# Editing a minibinder against a Solirubrobacterales response regulator

The target was a response regulator from Solirubrobacterales.

Target sequence: MSRVLVVDDDPDIVDLLRLRLELAGHTVRTASNGELGWEAILDEVPDLAVLDVSMPRLDGLSLTRRLRGHAETAGLPILVLTAAVQTADAENAIAAGATAYAKKPFSPKALALRVQAMLEDPGA

Starting binder: SEEEEIEIVVFLLSNIGMTPEESVAKMYSFKKNGYMEMLLEIGDEAISRMPDGPSKVKHRKMLQAVKLIEASQ

Nothing was measured at the bench; every structure and every effect on binding was predicted by a model.

## Step 1: M to Y at position 38

The predicted effect of this edit on binding was strongly negative. M38, on the binder's third helix, had nestled against target L16, L17, F106 and P108. With tyrosine, no reliable pose emerged, perhaps because a rigid, polar-tipped ring fitted this greasy patch less well than flexible methionine.

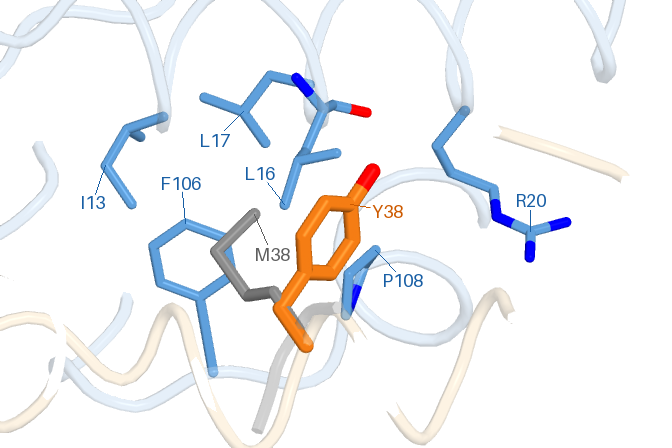
M to Y at position 38, overlaid on the earlier pose, with the old side chain gray, the new orange, and target residues including L16 and F106 blue. Only one of the repeated predictions is pictured each time, with dashes for its possible hydrogen bonds; the description keeps to bonds found in a majority of the models.

## Step 2: F to W at position 30

Were the binder to take on this edit, the model suggested, binding would improve greatly. On the second helix, F30 had touched only target D12. W30 hydrogen-bonded to it, as tryptophan's ring NH allows, and also reached target D15 and L16. The pose shifted, bringing binder I16 against target D15, R18 and L19. This variant became the incumbent.

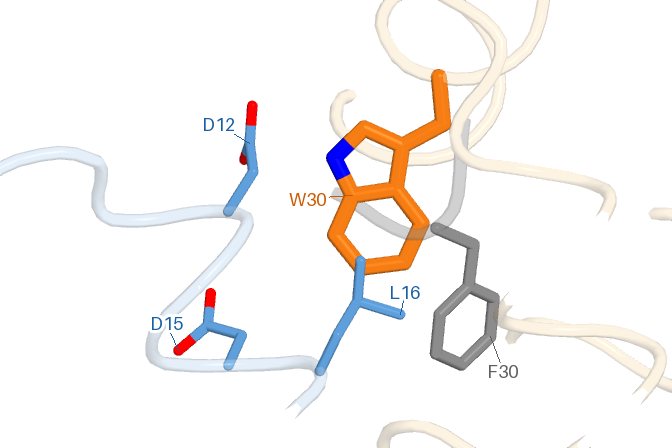
F to W at position 30 in the new pose, beside target D12, D15 and L16.

## Step 3: W to M at position 30, E to D at position 41, I to V at position 42

Compared with the incumbent, this trio was predicted to enhance affinity, and it was carried forward. M30 lost the hydrogen bond to target D12, but binder S29 and N33 each gained one. On the third helix, the shorter D41 kept hydrogen bonds to target S107 and the K109 backbone, while V42 released target L16 but held L19, R20 and P108. No single edit could claim the gain.

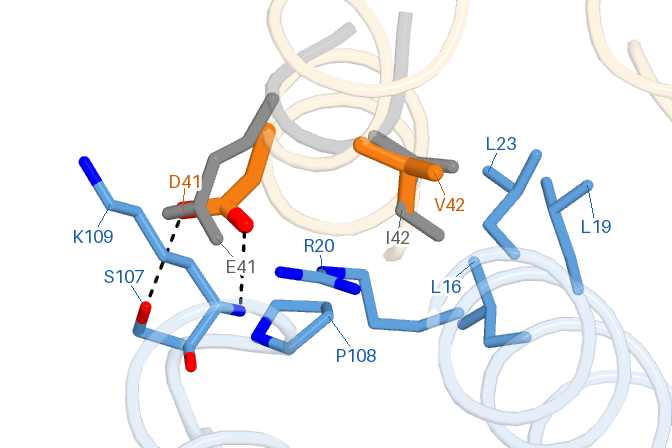
I to V at position 42 and E to D at position 41, near target L19, R20 and S107.

## Step 4: S to Y at position 29, M to I at position 38

Next to the incumbent, this variant was predicted to bind far worse. Y29 only grazed target D12, where serine had hydrogen-bonded, and the branched I38 no longer reached target P105 or F106. Binder D41 also lost both hydrogen bonds. Either edit could have been responsible.

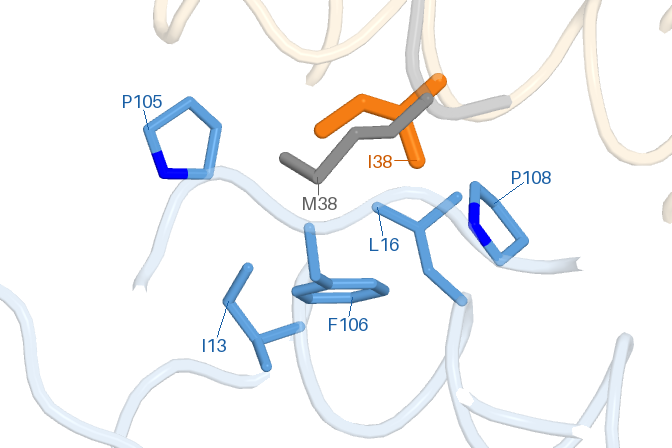
M to I at position 38, near target L16, P105, F106 and P108.

## Step 5: L to M at position 12, V to F at position 42, R to P at position 49

The computed verdict: probably a much worse binder. It docked differently, with bulky F42 against target P105, F106 and S107, P49 moved from target L23 to L19 and R20, and M12 making no lasting contact. Proline may also have strained the third helix.

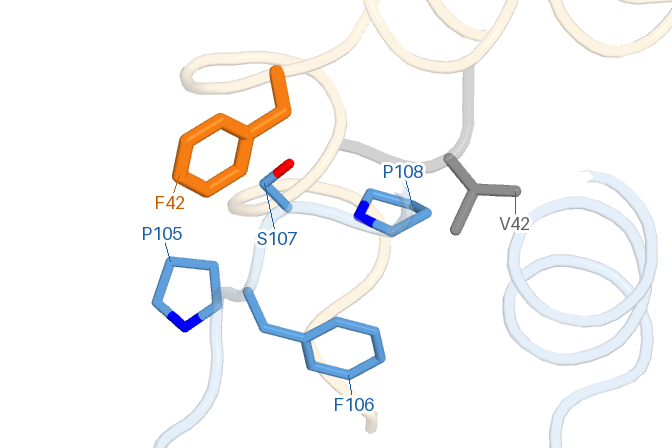
V to F at position 42 in the new pose, beside target P105, F106 and S107.

## Step 6: D to S at position 41

The modelled effect on binding was sharply negative. D41 had hydrogen-bonded to target S107 and the K109 backbone; serine yielded no dependable pose. A carboxylate suits the exposed backbone NH groups at the start of a target helix, and short, neutral serine was probably a poor substitute.

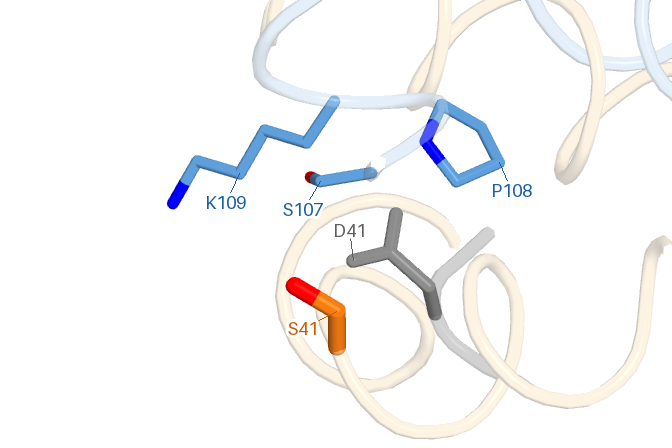
D to S at position 41, overlaid on the earlier pose, near target S107, P108 and K109.

## Step 7: L to V at position 12

With this edit, the expected result was a large loss of binding. L12, on the first helix, had merely brushed target L19, and valine made no lasting contact. Yet the pose shifted and binder I16 left target D15, R18 and L19, suggesting that position 12 helped seat its helix.

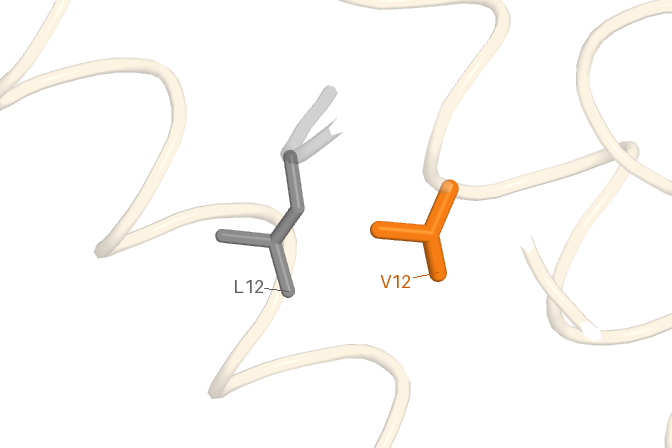
L to V at position 12 in the new pose, with no target residue close enough to draw.

## Step 8: L to V at position 12, N to S at position 15, Y to L at position 35

Against the incumbent, these edits were predicted to reduce affinity. Positions 12 and 15 lost their faint contacts, and L35 lacked tyrosine's hydrogen bond to target D10 and its packing against I13. Binder I16 again came away as the pose moved. The contacts did not explain why this loss was milder than with V12 alone.

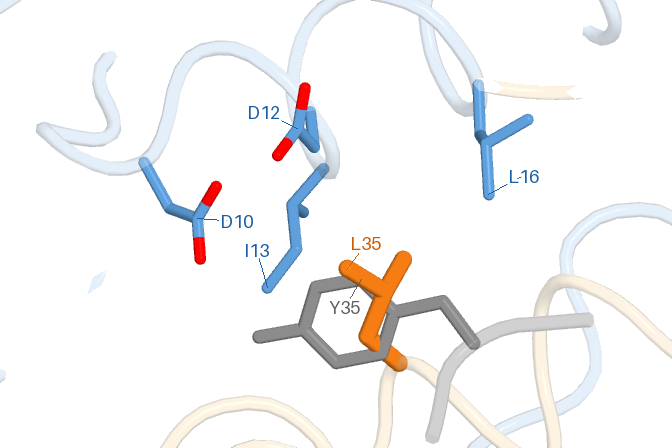
Y to L at position 35, near target D10, D12, I13 and L16.

## Step 9: L to F at position 13, K to D at position 26, D to Y at position 41

Beside the incumbent, this variant bound far worse in the model and had no trustworthy pose. Binder K26 had formed salt bridges with target D12 and D15, so aspartate there plausibly brought repulsion. However, the carboxylate at 41 vanished too and position 13 grew bulkier, leaving the blame unresolved.

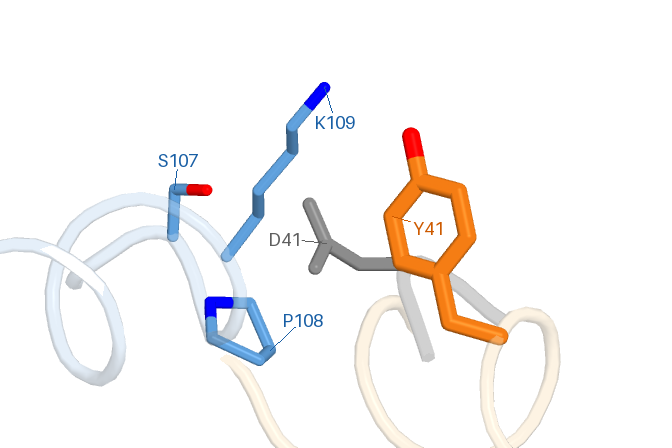
D to Y at position 41, near target S107, P108 and K109.

## Step 10: L to I at position 12, I to V at position 47

The prediction for this pair: probably a better binder. I12 skimmed target L19 as leucine had, and position 47 stayed off the interface, so their own contacts did not explain the gain. Elsewhere, binder E45 acquired a salt bridge with target R20, possibly through subtle repacking. Both edits joined the incumbent.

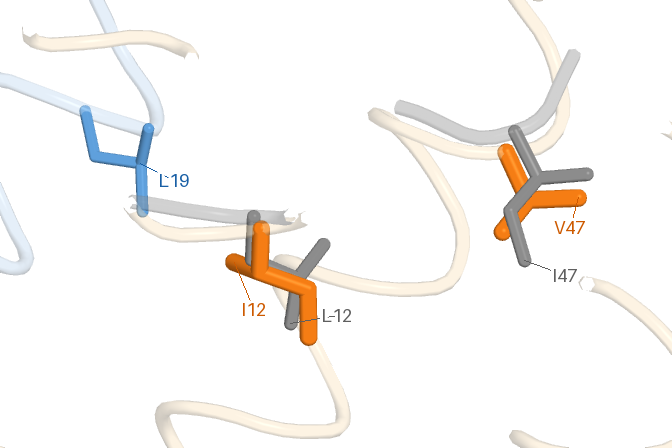
L to I at position 12 and I to V at position 47, with target L19.

## Step 11: Y to M at position 35

The predicted effect on binding was negative. Methionine preserved packing against target D12, I13 and L16 but lost all contact with D10, including the hydrogen bond. Tyrosine's reach and hydroxyl apparently both served this partly greasy, partly acidic site.

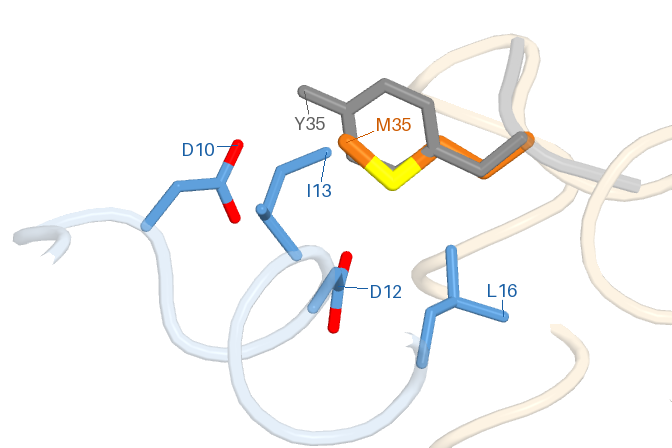
Y to M at position 35, near target D10, D12, I13 and L16.

## Step 12: D to N at position 41

Were the binder to adopt this edit, a large loss of binding would be expected. Although similar in shape to aspartate, N41 lost the hydrogen bonds to target S107 and K109, keeping only P108 in a shifted pose. That pointed to a need for the carboxylate itself.

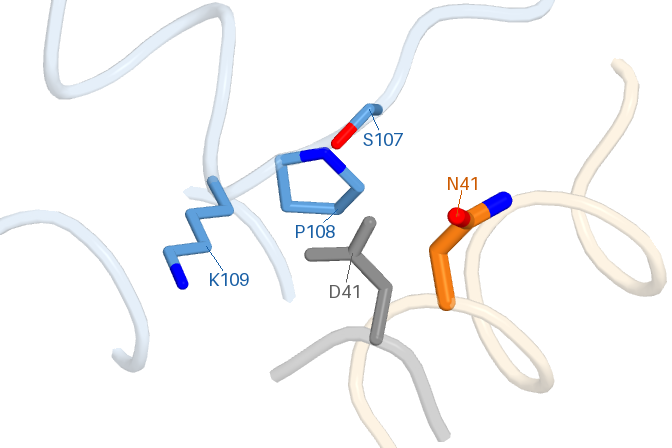
D to N at position 41, near target S107, P108 and K109.

## Step 13: L to Y at position 39

Relative to the incumbent, this edit was predicted to cut affinity steeply. Both side chains rested on target L16, but with tyrosine the pose moved and binder N15 and I16 lost contacts. The larger ring may have wedged the first helix away from the target.

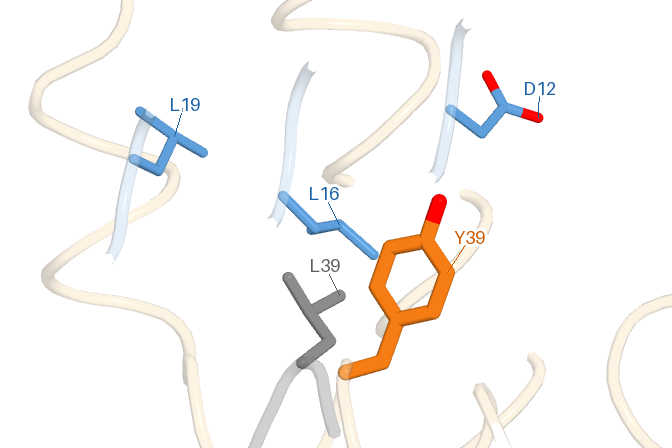
L to Y at position 39, near target D12, L16 and L19.

## Step 14: Y to A at position 35

Next to the incumbent, the alanine variant was computed to bind far worse. It gave up target D10, D12 and I13 and scarcely reached L16. Since methionine had cost less, packing here seemed to matter alongside the hydrogen bond.

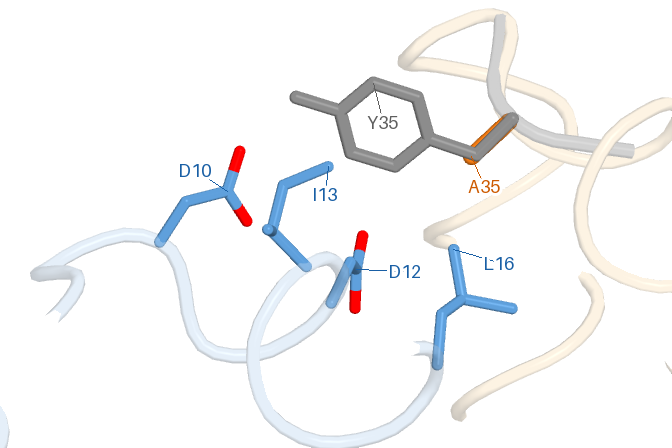
Y to A at position 35, near target D10, D12, I13 and L16.

## Step 15: M to F at position 30, Y to F at position 35, V to S at position 42

The model's reading: probably a much weaker binder, with no convincing pose. F35 lacked a hydroxyl for target D10, S42 offered less nonpolar surface to target L19 and P108, and F30 put a rigid ring where methionine had met target D12 and L16. Their effects could not be separated.

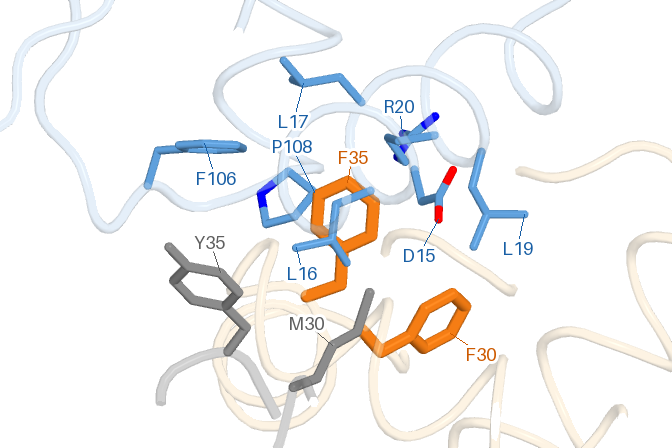
Y to F at position 35 and M to F at position 30, overlaid on the earlier pose, with target D15, L16, L19 and F106.

## Step 16: Y to L at position 35, S to L at position 48

The computed effect of this pair was heavily negative. L35 kept target D12, I13 and L16 but lost D10, while position 48 made no stable contact before or after. The pose shifted, again costing binder N15 and I16 contacts.

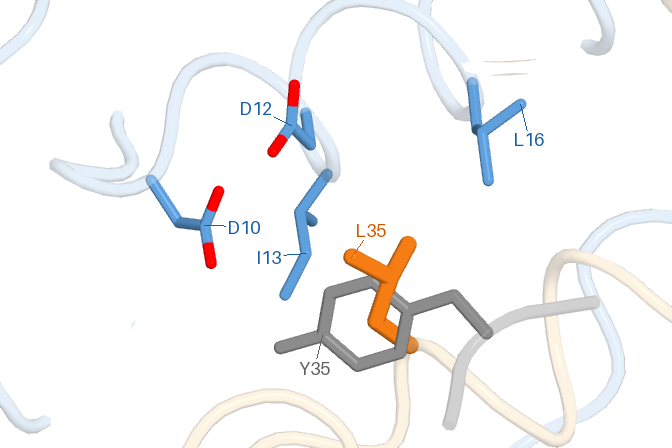
Y to L at position 35, beside target D10, D12, I13 and L16.

## Step 17: L to I at position 13

Taking on this edit was predicted to bring a large loss of binding. Binder L13 had only grazed target L19, and isoleucine made no lasting contact. The pose moved and binder N15 and I16 lost contacts, so branching nearer the backbone may have unsettled the first helix.

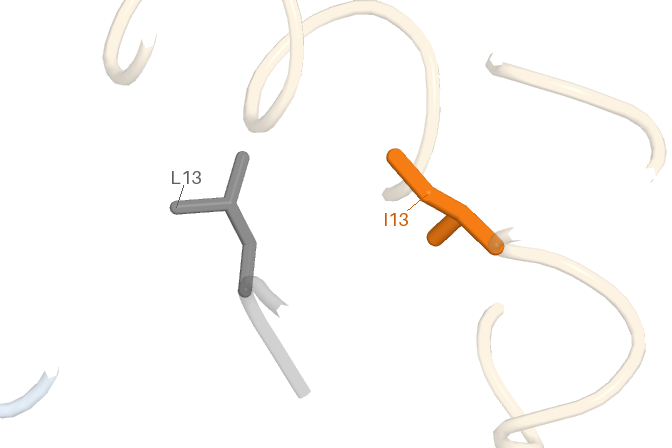
L to I at position 13 in the new pose, with no target residue close enough to draw.

## Step 18: D to A at position 41, R to Y at position 49

Compared with the incumbent, this pair was predicted to lower affinity. A41 still touched target P108 and Y49 target L23, but both positions lost their hydrogen bonds. Why this cost less than serine or asparagine alone at 41 was unclear from the contacts.

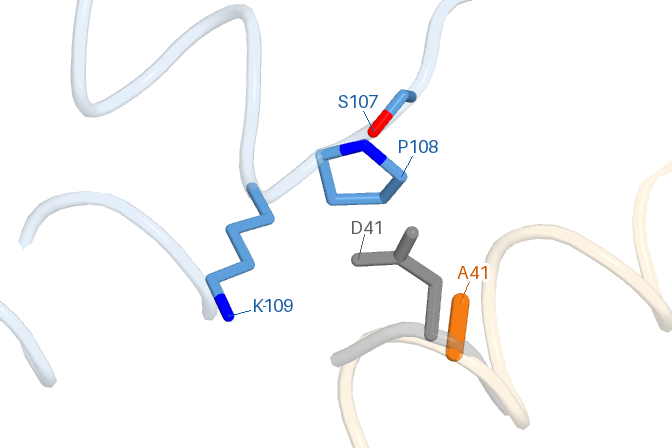
D to A at position 41, near target S107, P108 and K109.

## What this target wants from a binder

The best design came from step 10 and was predicted to bind far better than the start. It carried I12, M30, D41, V42 and V47.

Final binder: SEEEEIEIVVFILSNIGMTPEESVAKMYSMKKNGYMEMLLDVGDEAVSRMPDGPSKVKHRKMLQAVKLIEASQ

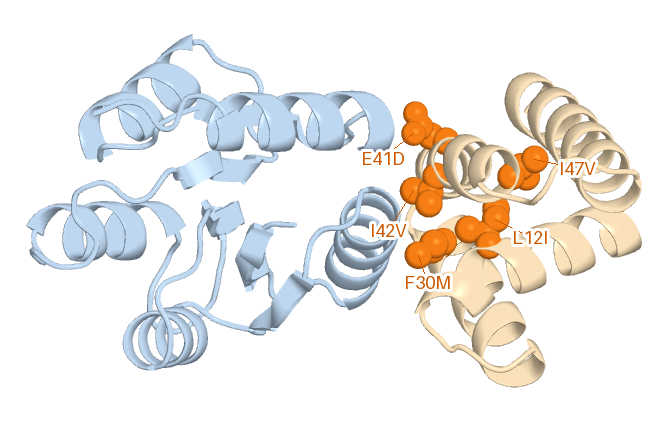
The final complex, with the target pale blue, the binder pale orange and side chains that differ from the start as orange spheres.

The predictions favored a nonpolar center, with binder M30, M38 and L39 around target L16, and V42 against target L19 and P108. At position 35 they preferred tyrosine, which both packed and hydrogen-bonded to target D10.

Around that center, they favored a carboxylate at binder position 41 for target S107 and the K109 backbone. The best design also met acidic target D12 with K26, S29 and N33, target R20 with E45, and target L23 with R49.

The predictions argued against tyrosine at binder positions 38 and 39, smaller side chains at 35 and neutral ones at 41. They also disfavored valine at 12 and isoleucine at 13: these mild-looking edits sat at the fringe of the interface, yet each came with binder I16 losing target contacts.